Client: The target is a bacterial N-acetyltransferase: MAPGTIRTARETDLPDIVAIYNASIPGRLATADTEPVTVAQRADWFRSFDPSSRPLWVLEEGGEVRAWLSLRSFYGRPAYHRTVEMAVYVASEYQRRGYAGRLLAHALEAAPGLGIATLLAFVFAHNGPSVDLFMRHGFAGWGRLPRVAELDGVERDLLILGRRL

The starting binder is a nanobody: QVQLVESGGGLVQAGGSLRLSCAASGSTLSDSDVGWYRQAPGKQRELVATIILKDFTRYADSVKGRFTISRDNAKNTVYLQMNSLKPEDTAVYYCRHILVTADANYIYWGQGTQVTVSS

Consultant: Every structure and binding outcome here is a computer prediction, not a measurement.

Client: Numbering sequentially along each chain, binder Ala104 in CDR3 just grazes target Arg164. Where does A104Q land relative to the starting design?

Consultant: On par in predicted binding, so the starting design remains the current lead. Glutamine also only grazes Arg164. Elsewhere, binder Ile52 meets target Leu159, and binder Arg58 trades contact with target Gly128 for a hydrogen bond to the target's Ala125 backbone, with no net benefit.

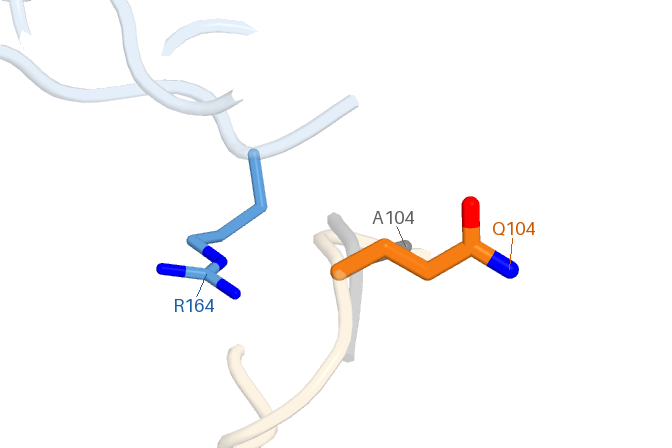
A104Q beside target Arg164, with the old side chain gray, the new one orange and the target blue. Only one of the repeated predictions is pictured each time, with dashes for its possible hydrogen bonds; the discussion ignores those that don't recur across predictions.

Client: Binder Ile98 in CDR3 lightly touches target Met135, Phe139 and Ala140. Say we introduce I98R: gain, loss or no real change?

Consultant: A predicted loss, so Ile98 stays. The mutant has no reliable bound pose. A long, charged side chain probably suits this nonpolar patch poorly.

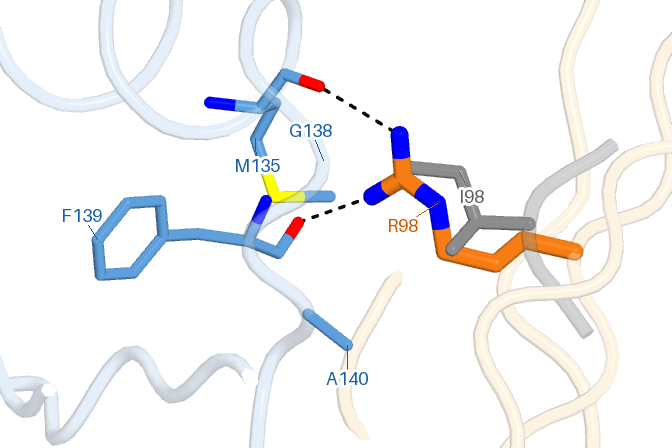
I98R with target Met135, Gly138, Phe139 and Ala140.

Client: Binder Asp33 in CDR1 rests against target Met135 and hydrogen-bonds to the target's Gly141 backbone. I need something at least as good as the current lead. Does D33W clear that bar?

Consultant: No, it is predicted to fall short, and we keep Asp33. Its placement is uncertain, but tryptophan is much bulkier and presumably cannot reproduce aspartate's hydrogen bond.

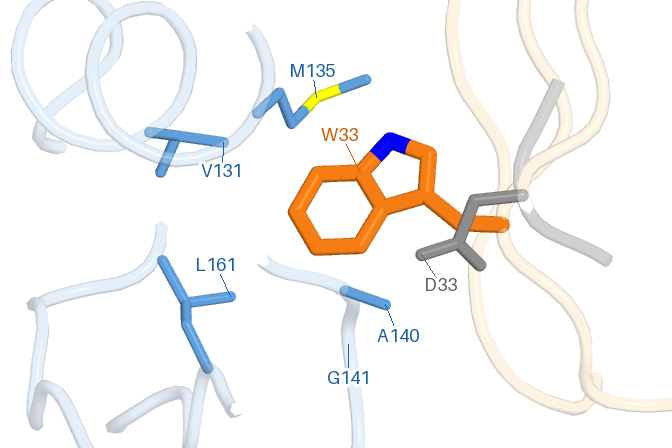
D33W with target Val131, Met135, Ala140, Gly141 and Leu161.

Client: Binder Arg96 in CDR3 hydrogen-bonds to the backbone of target Met135. Verdict on R96H?

Consultant: Predicted to be beneficial, and it becomes the current lead. Histidine only brushes Met135, and binder Arg58 leaves target Gly128. However, the backbone of binder Arg45 now hydrogen-bonds to target Arg136, while binder Thr50 and Ile52 meet target Met135 and Leu159, respectively. A shorter side chain may let the surrounding surfaces settle together.

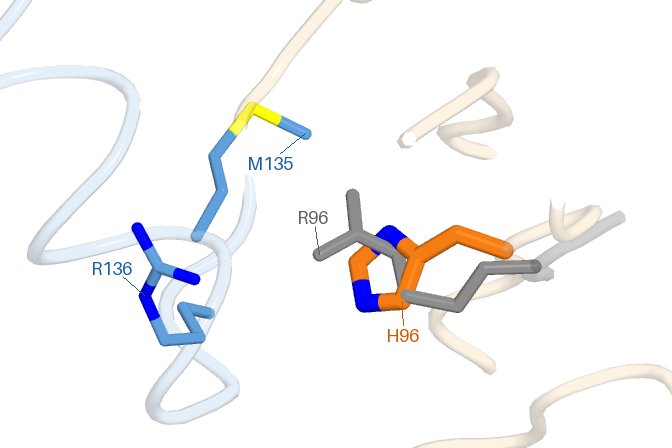
R96H with target Met135 and Arg136.

Client: Binder Ala104 still skims target Arg164. True or false: A104W would outperform the current lead.

Consultant: False, it is expected to underperform, so alanine stays. No dependable pose emerges. Alanine's faint contact explains little, though a large indole ring may not fit at this edge.

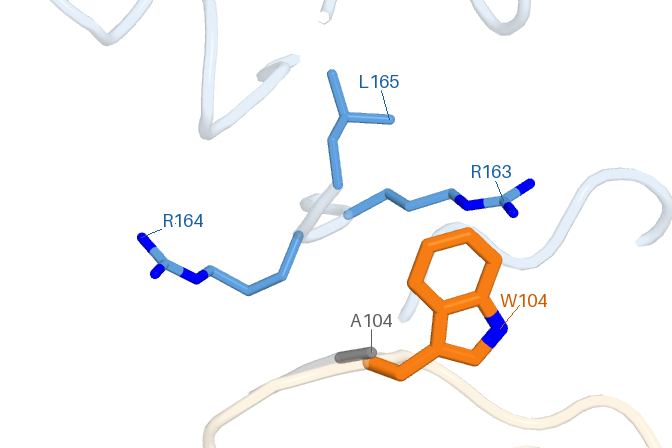
A104W with target Arg163, Arg164 and Leu165.

Client: Binder Asn105 in CDR3 hydrogen-bonds to the target backbone at Gly138, Gly162 and Arg164, including a link between main chains at Arg164, and lies against target Arg163. True or false: N105W would favor binding relative to the current lead.

Consultant: False, it strongly disfavors predicted binding, and Asn105 stays. The mutant cannot be placed with confidence. A small amide can both donate and accept hydrogen bonds in a tight space, so tryptophan likely dismantles that network.

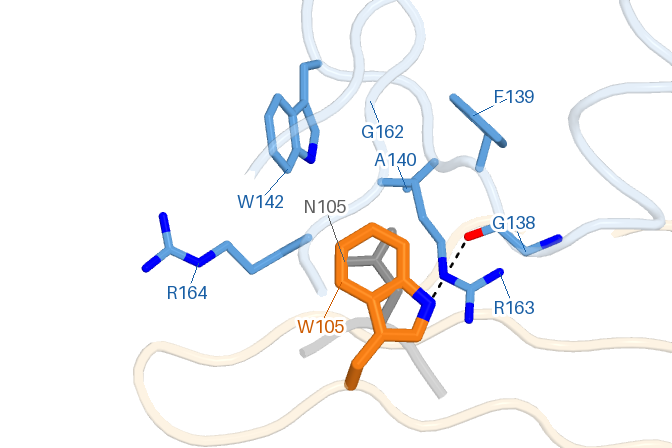
N105W with target residues including Gly138, Trp142, Gly162 and Arg164.

Client: Binder Phe56 in CDR2 sits against target Ala125, Arg144 and Leu159. Where does F56G land against the current lead?

Consultant: Far below it in the predictions, so we retain Phe56. There is no trustworthy pose. Glycine removes the ring covering this patch and may also loosen the loop.

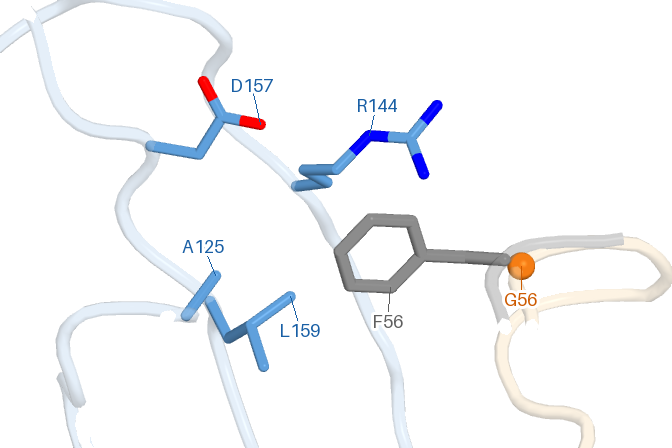
F56G with target Ala125, Arg144, Asp157 and Leu159.

Client: Binder Asp103 in CDR3 scarcely reaches target Arg164 and Leu165. With D103H, is there a gain, a loss or no real change?

Consultant: No real change in computed binding, and the current lead stands. Histidine makes the same marginal contacts, suggesting that the negative charge contributes little here.

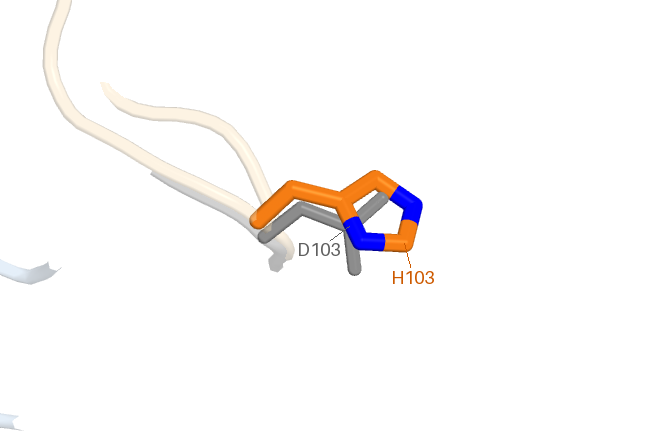
D103H, with no target residue close enough to be drawn.

Client: Binder Ile52 in CDR2 nestles against target Met135, Gly141 and Leu159. Is I52S at least as good as the current lead?

Consultant: No, it is predicted to fall far short, so Ile52 stays. The bound arrangement is unresolved, but small, polar serine probably leaves the greasy surface of Met135 and Leu159 poorly covered.

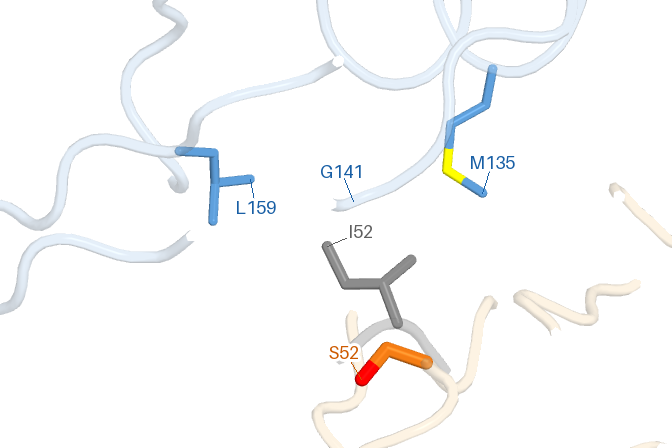
I52S laid onto the earlier design's pose, with target Met135, Gly141 and Leu159.

Client: Binder Arg58 in CDR2 hydrogen-bonds to the target's Ala125 backbone and leans on target Val131. Your verdict on R58M?

Consultant: Beneficial by prediction, and it joins His96 in the current lead. Methionine gives up the hydrogen bond but contacts target Val131 and Leu159. Binder Leu47 also reaches Val131, and binder Tyr37 and His96 gain hydrogen bonds to the target backbone at Asp132 and Met135, respectively. An uncharged, flexible chain seems better matched to these hydrophobic neighbors.

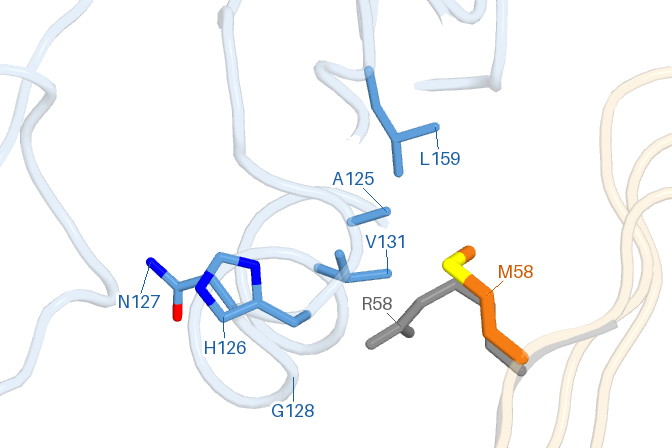
R58M with target residues including Ala125, Val131 and Leu159.

Client: Binder Ile98 now fits against target Met135, Gly138 and Ala140. True or false: I98W would beat the current lead.

Consultant: False, it is predicted to do far worse and is dropped. No convincing pose appears. Tryptophan is hydrophobic too, so its size or shape is the likelier problem.

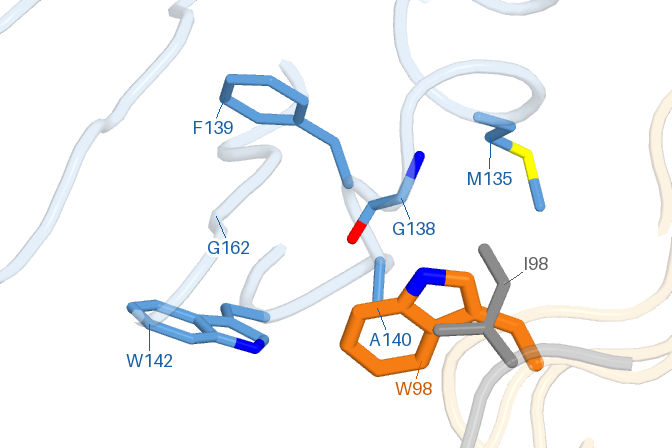
I98W with target residues including Met135, Gly138, Ala140 and Trp142.

Client: Binder Ile107 in CDR3 contacts target His137 and Gly138. True or false: I107L would improve on the current lead's binding.

Consultant: False, modelled binding is essentially unaffected, and Ile107 stays. Leucine touches the same residues, so the exact branching appears unimportant here.

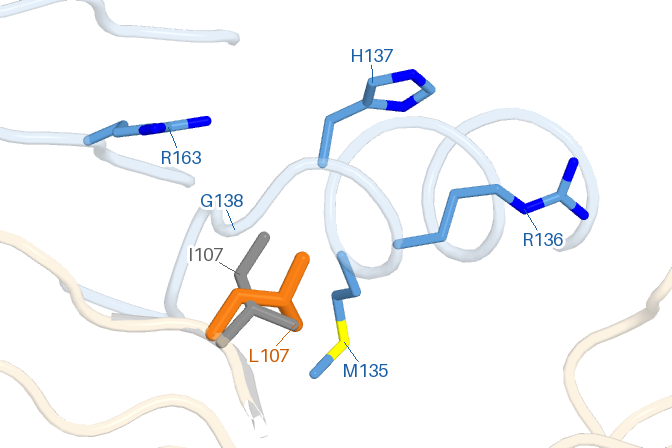
I107L with target residues including Arg136, His137 and Gly138.

Client: Binder Ala104 still has only a glancing contact with target Arg164. Where does A104Q land when made in the current lead?

Consultant: On par with it, as computed, so it is not carried forward. Glutamine again hardly engages Arg164, and its extra length probably finds nothing useful to hold.

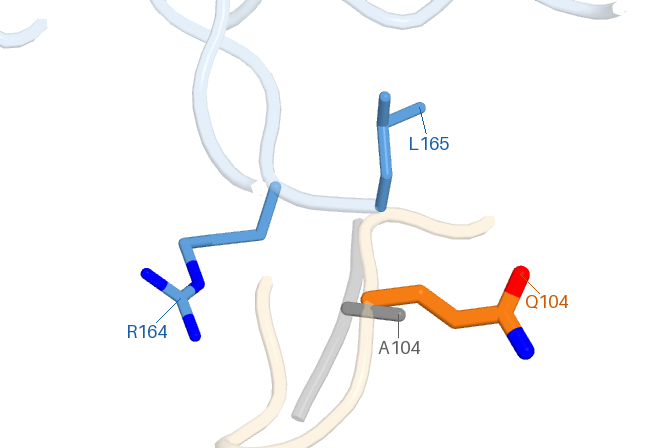
A104Q with target Arg164 and Leu165.

Client: Say we make I98M, where the binder's isoleucine meets target Met135, Gly138 and Ala140. Gain, loss or no real change?

Consultant: A large predicted loss, so we keep Ile98. Methionine preserves those contacts and adds target Phe139. Yet binder Asp33 loses contact with target Ala140, and binder Tyr37 loses its hydrogen bonds to the target backbone at Asp132 and Arg136. Taken with the arginine and tryptophan mutants, this suggests that compact, branched isoleucine lets its neighbors seat properly.

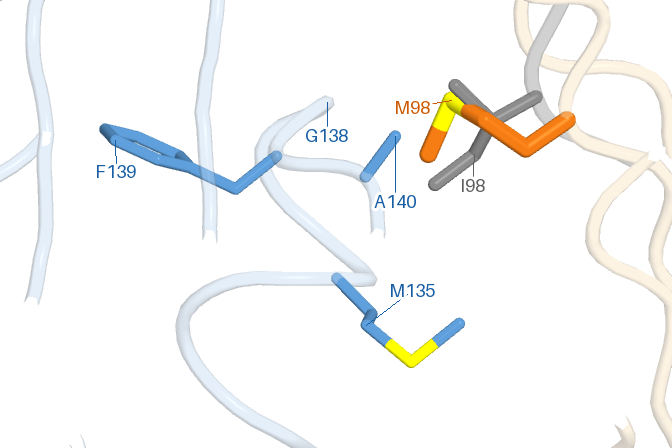
I98M with target Met135, Gly138, Phe139 and Ala140.

Client: Binder His96 presses against target Met135 and hydrogen-bonds to its backbone. Does H96V at least match the current lead?

Consultant: Yes, it is predicted to surpass it, and it becomes the current lead. Valine keeps the Met135 contact without the hydrogen bond. Binder Tyr37 gains packing against target Asp132 and Met135, and binder Phe56 against target Ala125. Meanwhile, binder Ile52 leaves target Met135 and Gly141, and binder Ile107 leaves target His137. From arginine to histidine to valine, a compact fit seems to matter more than hydrogen bonding.

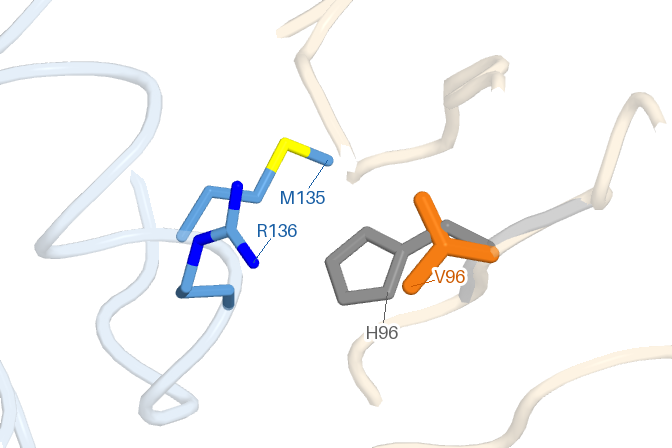
H96V with target Met135 and Arg136.

Client: Binder Asn105 still hydrogen-bonds to the target backbone at Gly138, Gly162 and Arg164, and touches target Arg163. Verdict on N105Q?

Consultant: Detrimental to predicted binding, so Asn105 stays. Glutamine keeps the Gly138 and Gly162 bonds and adds a hydrogen bond and packing with target Trp142, but lets go of Arg163 and Arg164. The extra methylene probably shifts the amide out of its best register.

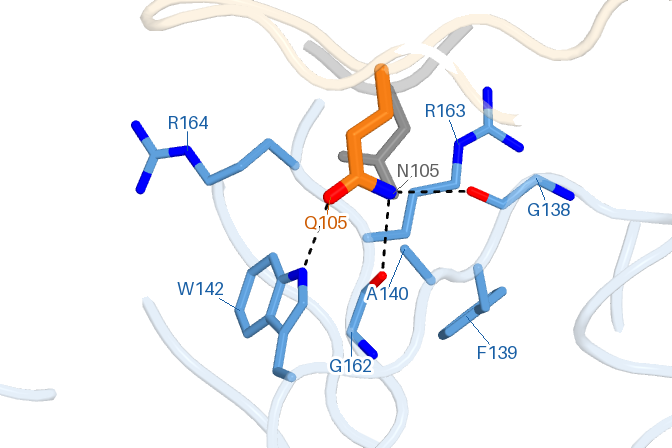
N105Q with target residues including Gly138, Trp142, Gly162 and Arg164.

Client: Binder Asp33 lies against target Ala140 and hydrogen-bonds to the target's Gly141 backbone. True or false: D33E would outperform the current lead.

Consultant: False, it is expected to underperform by a wide margin, and Asp33 stays. Glutamate keeps Ala140 but loses the hydrogen bond. Binder Phe56 also parts from target Ala125, and binder Val96 from target Met135. The charge is unchanged, so side-chain length is the likely cause.

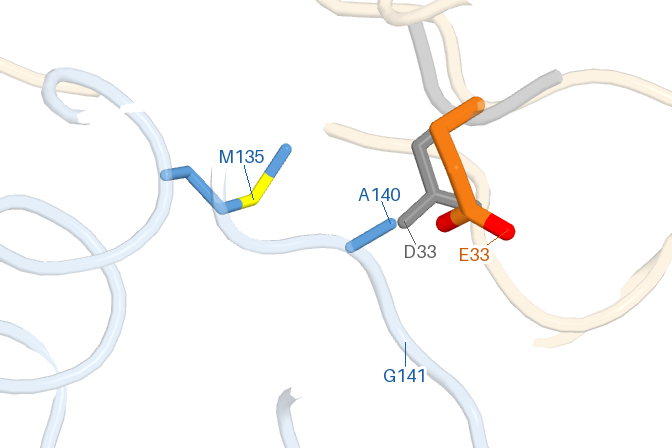
D33E with target Met135, Ala140 and Gly141.

Client: Binder Ala104 remains at the fringe of target Arg164. True or false: A104G would favor binding over the current lead.

Consultant: False, predicted binding is about the same, so alanine stays. Glycine still grazes Arg164, and binder Ile107 loses contact with target Gly138 at no evident cost. The alanine methyl group appears dispensable.

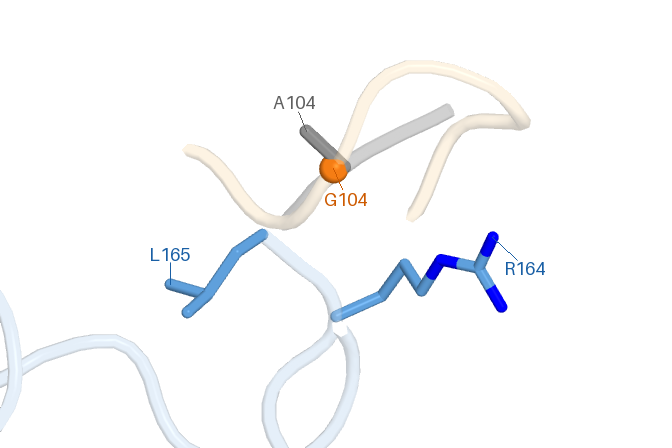
A104G with target Arg164 and Leu165.

Client: Which design comes out best overall?

Consultant: The one carrying R58M+R96V relative to the start. Its predicted binding is far better than the starting design's, with moderate confidence in the modelled interface. Its sequence is: QVQLVESGGGLVQAGGSLRLSCAASGSTLSDSDVGWYRQAPGKQRELVATIILKDFTMYADSVKGRFTISRDNAKNTVYLQMNSLKPEDTAVYYCVHILVTADANYIYWGQGTQVTVSS

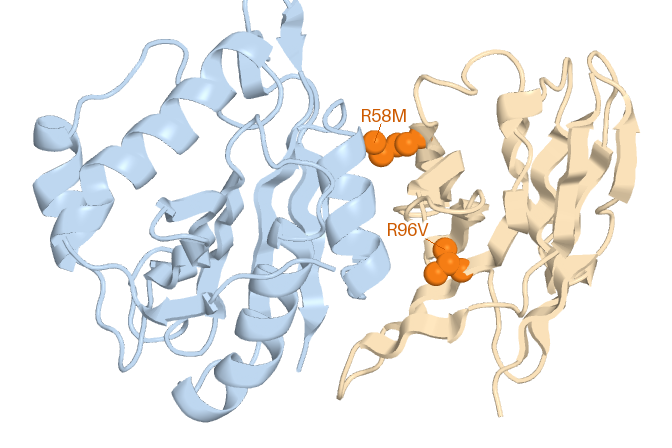
The final complex, with the target pale blue, the binder pale orange and the side chains changed by R58M+R96V as orange spheres.

Client: What does this target want from a binder?

Consultant: The predictions favor well-fitted hydrophobic cover. Binder Ile52, aromatic Phe56 and Met58 cover the target patch formed by Ala125, Val131 and Leu159, while compact, branched Val96 and Ile98 on the binder meet target Met135.

They also favor short polar side chains facing the target's backbone: binder Asp33 at target Gly141, and binder Asn105 at target Gly138, Gly162 and Arg164. Binder Leu53 lies along target Gly141 to Arg144, and the binder's framework residues Tyr37, Arg45, Leu47 and Trp109 line the target helix around Asp132 and Arg136, though no mutant tests these positions.

The predictions argue against shrinking binder positions 52 and 56 to serine or glycine, placing arginine at 58 or 96, and lengthening 33, 98 or 105, even conservatively. Binder positions 103, 104 and 107 accept modest substitutions without predicted gain, but bulky tryptophan at 104 is disfavored.